Researcher: A phenylalanine on a helix stands out in this site, flanked by an arginine and a glutamate. The target is an SCP2 domain-containing protein from Bacillales, and the binder is an antibody Fv.

Target: MIGMGRLLFELGERLQGKAHLQFITAGWERSIRIVVDDSPSQWQLTIAKGVASWDVWTEEQPADLIIRGAEKQMQMLFGGDELVYVLAKEKVHIAGPLRDQLKLDAILRLTCR

Starting design: VH: QVQLVESGAEVKKPGSSVKVSCKASGGTSSVNLFSWVRQAPGQGPEWMGGINIRRGTTKYAPKFQGRVTITADDFAGTVYMELSSLRSEDTAMYYCAKLEFLGDHLDLLVWGKGTTVTVSS VL: QSVLTQPPSVSAAPGQKVTISCSGSSSNIGHRAVSWYQQLPGTAPKLLIYDNSNRPSGIPDRFSGSKSGTSATLGITGLQTGDEADYYCGTPQHGDVVTYVFGGGTKLTVL

Modeller: That is F9, between R6 and E13, and the site extends onto strands carrying W43 and W54. H: and L: mark the antibody's heavy and light chains, target residues have no prefix, and numbering is sequential along each chain. Every structure and binding outcome here is a computed prediction, not a measurement.

Researcher: In CDR-H2, H:R55 lies against E13 and hydrogen-bonds to the backbone of E13 and Q16. Gain, loss or no change from H:R55F?

Modeller: A predicted gain, making this the best design so far. The ring rests on E13, Q16 and G17, and hydrogen bonds appear from H:T57 to Q16 and from the H:G103 backbone to R6. Glycine leaves the helix surface open, which probably suits a flat ring.

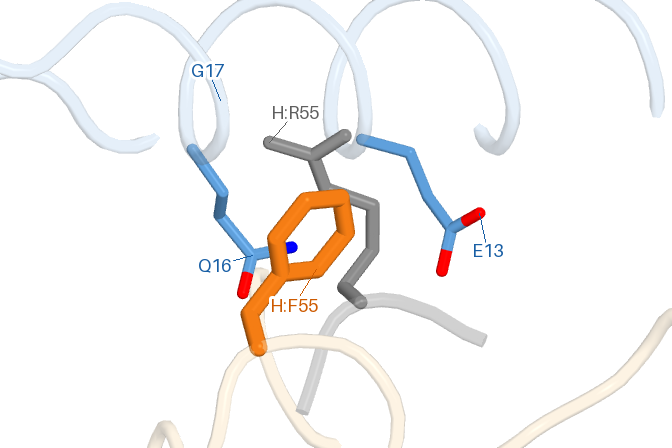
H:R55F beside E13, Q16 and G17, with the old side chain gray, the new one orange and target residues blue. Only one of the repeated predictions is pictured each time, with dashes for its possible hydrogen bonds; the text follows the consensus of the predictions, so the two can differ.

Researcher: H:D104, in CDR-H3, touches G3 and G5 and hydrogen-bonds to the backbone of M4, G5 and R6. Is H:D104Y expected to enhance or reduce affinity?

Modeller: Expected to reduce it greatly. Tyrosine touches G3 and W43 but loses those hydrogen bonds, and H:G103, H:L106 and L:H94 lose contacts too. Aspartate probably caps the helix, accepting bonds from the exposed amides of its first turn.

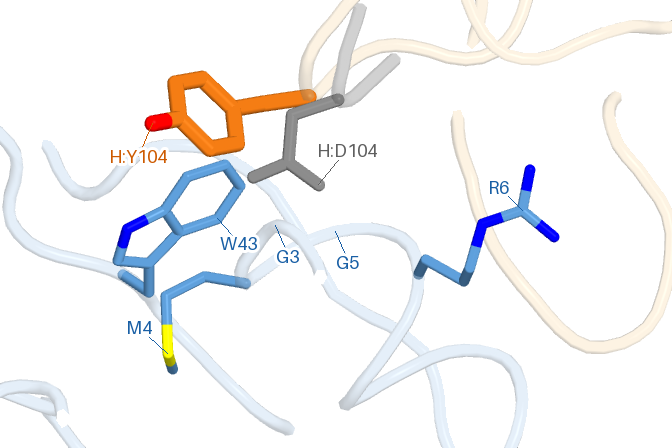
H:D104Y with G3, M4, G5, R6 and W43.

Researcher: Assume H:D104I replaces that same aspartate. Is binding predicted to drop?

Modeller: Yes, steeply. Isoleucine contacts only W43, and a new H:S30 bond to R6 accompanies the loss of the one from H:G103. A hydrocarbon side chain cannot accept hydrogen bonds, which likely leaves the amides unsatisfied.

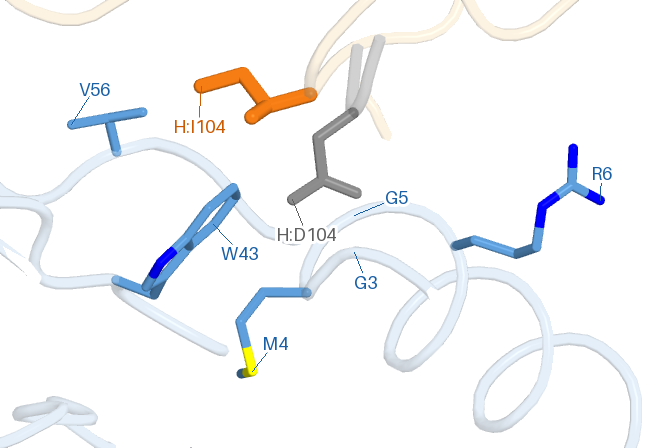
H:D104I with G3, M4, G5, R6, W43 and V56.

Researcher: With H:D104T at that helix tip, is the binder worse than the best design so far?

Modeller: Yes, predicted to be worse, though less drastically. Threonine also touches only W43, and the H:G103 bond goes again. Its hydroxyl apparently cannot replace a carboxylate's reach and charge.

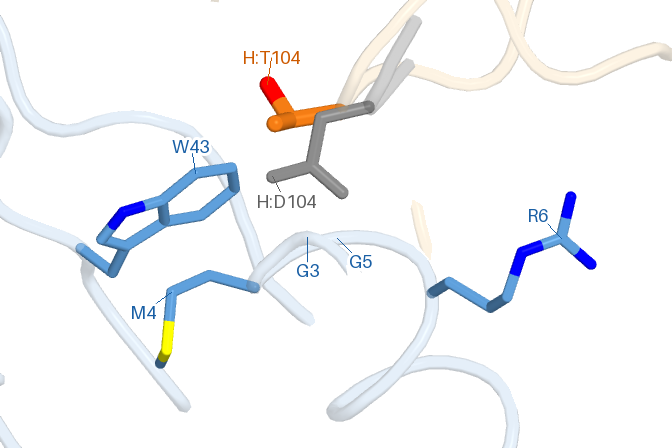
H:D104T with G3, M4, G5, R6 and W43.

Researcher: H:N52 hydrogen-bonds to E13, H:F101 sits against R6 and F9, and L:D96 in CDR-L3 meets Q16 and V51. Would H:N52R, H:F101W and L:D96E together keep, gain or lose binding?

Modeller: Likely to lose a lot. The arginine salt-bridges E13 and touches F9, and the tryptophan retains both partners. The glutamate keeps V51 and makes a backbone bond with A52, but leaves Q16, while H:D104 loses its bond to M4. Three larger side chains may crowd the fit, but none can be singled out.

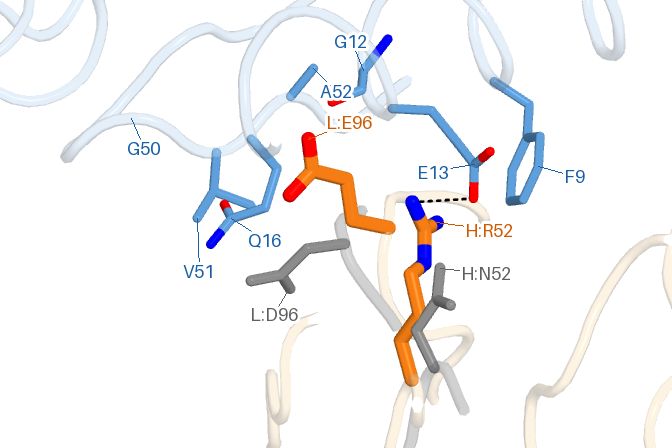
L:D96E and H:N52R with F9, G12, E13, Q16, G50, V51 and A52.

Researcher: Take H:N52V alone, at the asparagine bonded to E13. Gain, loss or no change?

Modeller: A large predicted loss. The complex has no reliable predicted arrangement, so the new contacts are unknown. Valine cannot donate a side-chain hydrogen bond to E13, which may be the cause.

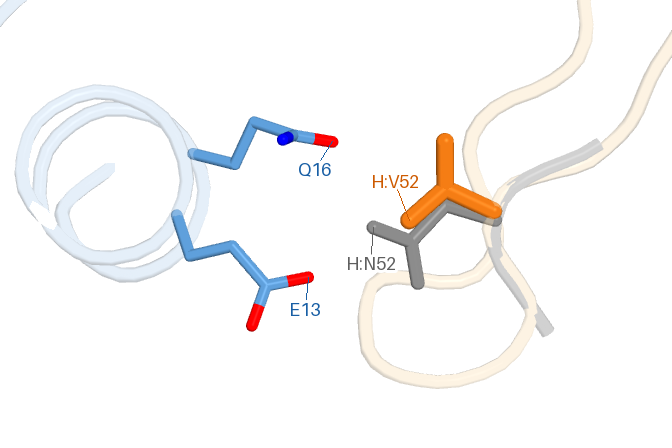
H:N52V laid onto the earlier design's pose, with E13 and Q16.

Researcher: L:H31, in CDR-L1, rests against Q61. Is L:H31K expected to enhance or reduce affinity?

Modeller: Expected to enhance it, so it joins H:R55F in the best design so far. Lysine still touches Q61, L:H94 gains a hydrogen bond to D55, and H:G103 loses its bond to R6. Positive charge may suit the neighbourhood of acidic D55, though the lysine makes no salt bridge.

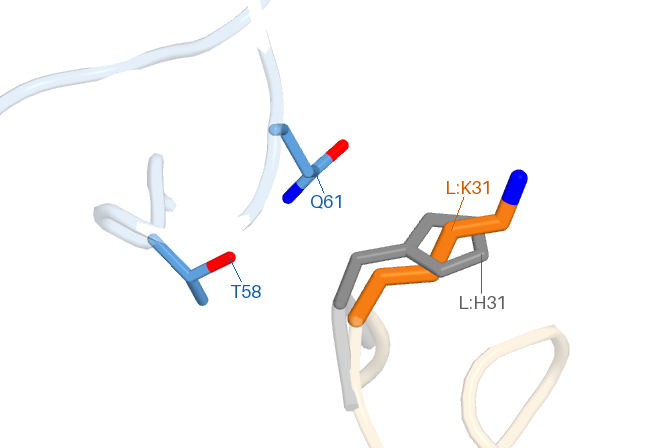
L:H31K with T58 and Q61.

Researcher: Assume H:N52K, L:N28I and L:D96T come together. H:N52 bonds to E13, L:N28 has no lasting target contact, and L:D96 touches Q16 and V51. Is binding predicted to drop?

Modeller: Yes, sharply. The lysine salt-bridges E13 and bonds to Q16, the isoleucine stays uninvolved, and the threonine meets V51 and S53. H:F55, H:D104 and H:L106 each lose a contact along the helix, suggesting poorer seating that cannot be assigned to one substitution.

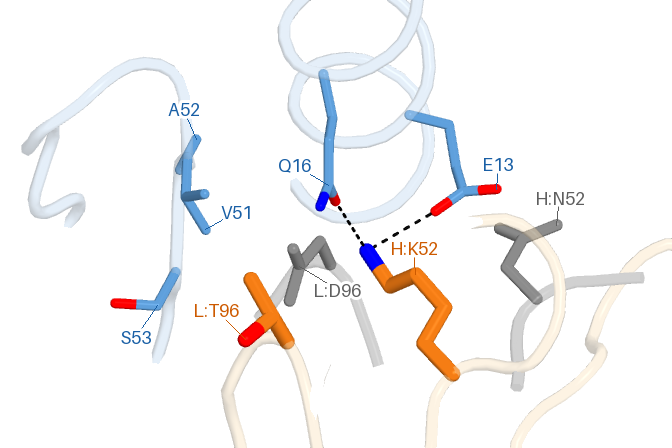
L:D96T and H:N52K with E13, Q16, V51, A52 and S53.

Researcher: L:P92, in CDR-L3, only grazes D55. Is the binder worse after L:P92A?

Modeller: Yes, predicted to bind worse. Alanine grazes D55 too, but the bond from L:H94 to D55 disappears. Proline's rigidity may hold the loop in shape.

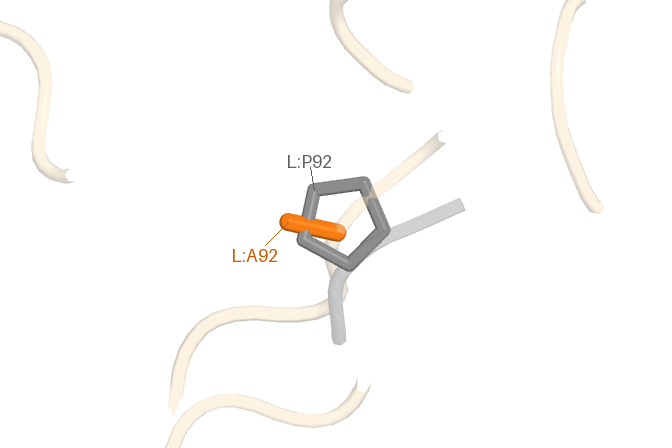
L:P92A, with no target residue close enough to draw.

Researcher: Back at L:D96, against Q16 and V51, would L:D96W keep, gain or lose binding?

Modeller: Likely to lose heavily. Tryptophan keeps only V51, and contacts vanish between H:D104 and W43, L:K31 and Q61, and L:H94 and D55. The spot between helix and strand may not suit a large, nonpolar ring.

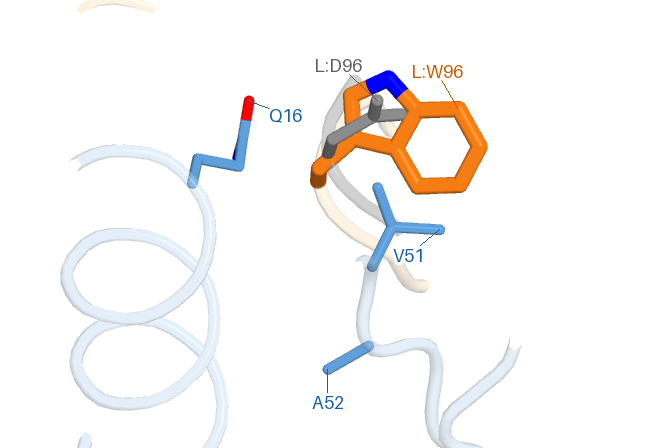
L:D96W with Q16, V51 and A52.

Researcher: H:R54, in CDR-H2, forms a salt bridge with E13. Gain, loss or no change from H:R54K?

Modeller: Essentially no predicted change, so arginine stays for now. Lysine makes the same bridge, suggesting that either positive side chain serves.

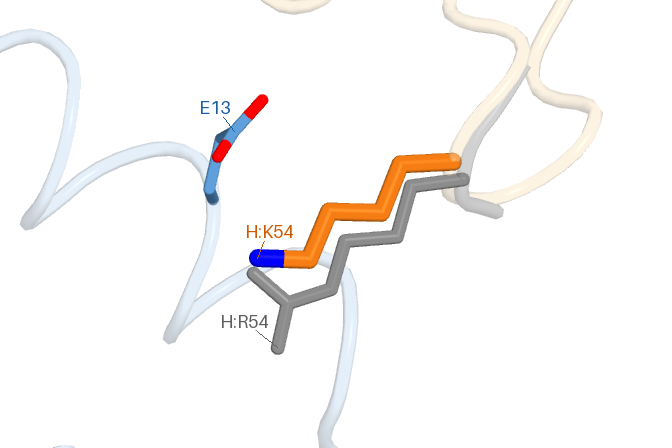
H:R54K with E13.

Researcher: With L:H31K present, H:D104 touches G3, G5 and W43 and keeps its backbone bonds. Is H:D104I expected to enhance or reduce affinity in this setting?

Modeller: Expected to reduce it severely again. Isoleucine reaches W43 and V56, but the helix bonds go, as does the L:H94 bond to D55. Nonpolar contact seems a poor exchange for the cap.

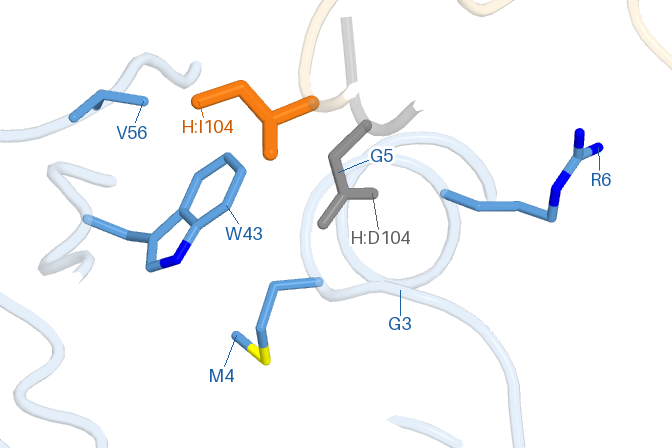
H:D104I with G3, M4, G5, R6, W43 and V56.

Researcher: H:N32 in CDR-H1 just brushes E13, H:R54 salt-bridges it, and L:Q93 has no lasting target contact. Assuming H:N32K, H:R54K and L:Q93V together, is binding predicted to drop?

Modeller: No, it is predicted to rise, and all three enter the best design so far. H:K54 keeps the bridge, while neither H:K32 nor L:V93 steadily touches the target. H:R54K alone is neutral, pointing to the others or the combination, but the contacts do not explain the gain.

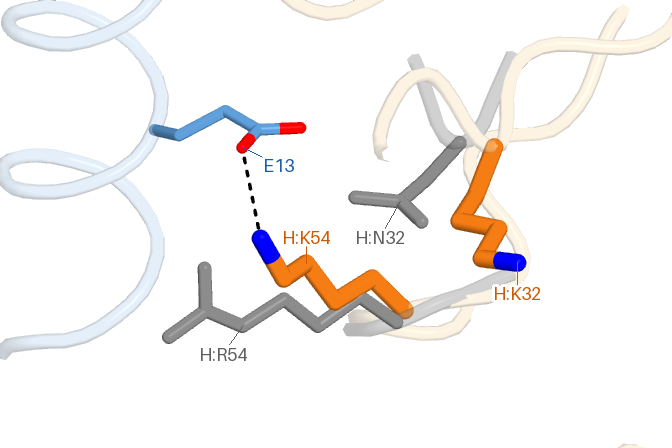
H:R54K and H:N32K with E13.

Researcher: H:N52 still hydrogen-bonds to E13. Is the binder worse after H:N52K alone?

Modeller: Yes, predicted to bind worse. Lysine lies against E13, salt-bridges it and bonds to Q16, yet H:D104 loses its bond to R6 and L:D96 leaves Q16. Taken with the valine result, this suggests the position needs a short polar side chain.

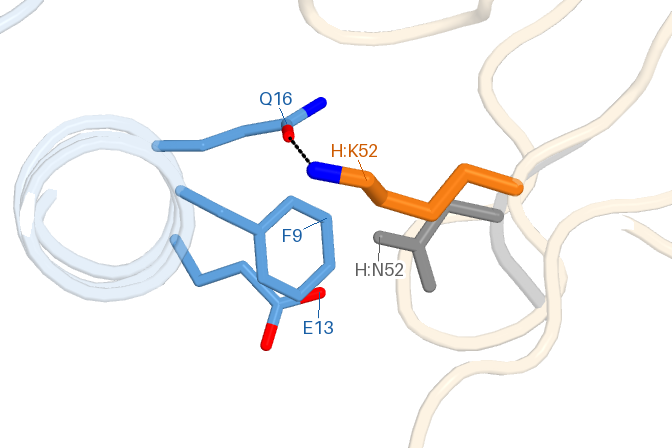
H:N52K with F9, E13 and Q16.

Researcher: L:H94 rests on W54, pairs with it backbone to backbone, and makes further hydrogen bonds to that backbone and to D55. Would L:H94G keep, gain or lose binding?

Modeller: Likely to lose a great deal. Glycine holds no steady contact and L:D96 loses both partners, despite new contacts from H:V31 to F9, L:R32 to D55 and L:G95 to S53. Removing the ring and loosening the backbone probably frees the loop from the strand.

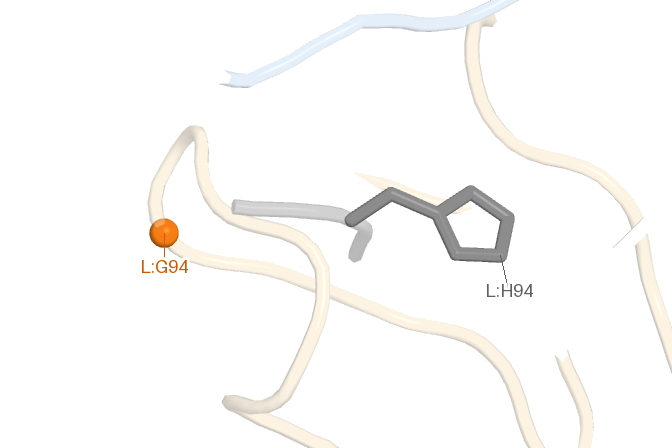
L:H94G with the old binder laid onto the new pose and no target residue close enough to draw.

Researcher: L:D96 still meets Q16 and V51. Gain, loss or no change from L:D96T alone?

Modeller: A predicted loss. Threonine keeps Q16 and bonds to the G12 backbone, but leaves V51, and L:H94 loses one bond to W54. As with tryptophan, L:H94 is disturbed, so aspartate may help position the loop.

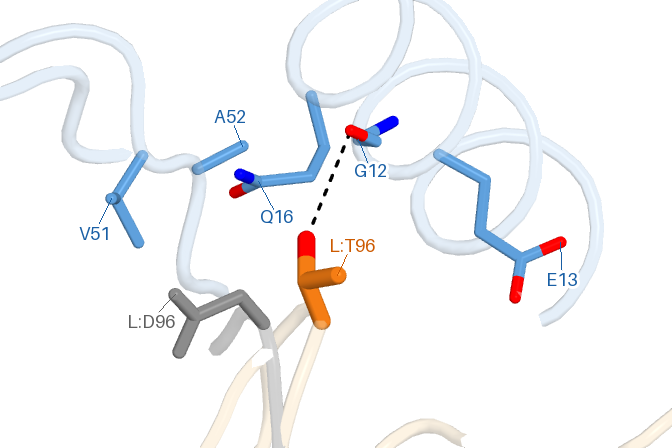
L:D96T with G12, E13, Q16, V51 and A52.

Researcher: H:F55 covers E13, Q16 and G17. Is H:F55L expected to enhance or reduce affinity?

Modeller: Expected to reduce it. Leucine keeps E13 and Q16 but misses G17. H:T57 now touches Q16 without a hydrogen bond, and L:H94 loses bonds to W54 and D55. The ring's broad face seems to matter beyond hydrophobicity alone.

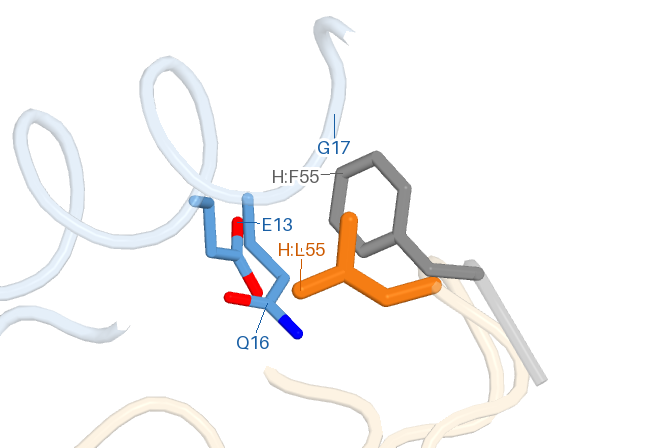
H:F55L with E13, Q16 and G17.

Researcher: Which design is best overall?

Modeller: The one carrying H:N32K, H:R54K, H:R55F, L:H31K and L:Q93V. It is predicted to bind far better than the start, with a confidently modelled interface.

Final design: VH: QVQLVESGAEVKKPGSSVKVSCKASGGTSSVKLFSWVRQAPGQGPEWMGGINIKFGTTKYAPKFQGRVTITADDFAGTVYMELSSLRSEDTAMYYCAKLEFLGDHLDLLVWGKGTTVTVSS VL: QSVLTQPPSVSAAPGQKVTISCSGSSSNIGKRAVSWYQQLPGTAPKLLIYDNSNRPSGIPDRFSGSKSGTSATLGITGLQTGDEADYYCGTPVHGDVVTYVFGGGTKLTVL

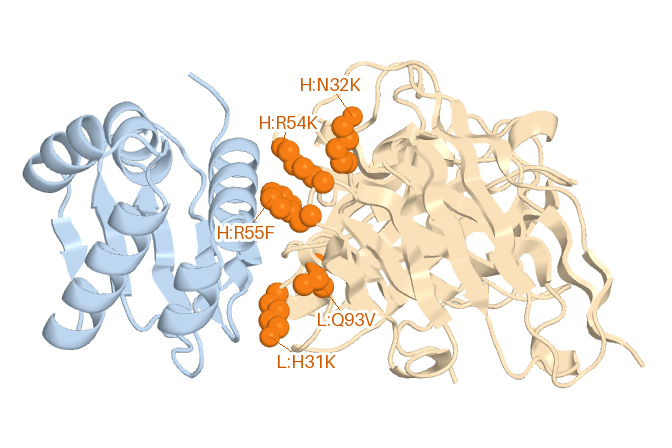
The final complex, target pale blue and binder pale orange, with side chains that differ from the start as orange spheres.

Researcher: What does this target want from a binder?

Modeller: The predictions favor aspartate at H:104 to cap the helix, asparagine at H:52 and a positive charge at H:54 for E13, and an aromatic ring at H:55 over Q16 and G17. Hydrophobic H:L33, H:F101 and H:L106 surround F9, though none is varied alone. On the light chain, they favor histidine at L:94 against W54 and D55, supported by L:P92 and L:D96, with lysine at L:31 beside Q61.

They argue against removing the helix cap, putting long or nonpolar side chains at H:52, adding bulk at L:96, or loosening CDR-L3. A new salt bridge or hydrogen bond is no assurance of better predicted binding when established contacts are lost with it.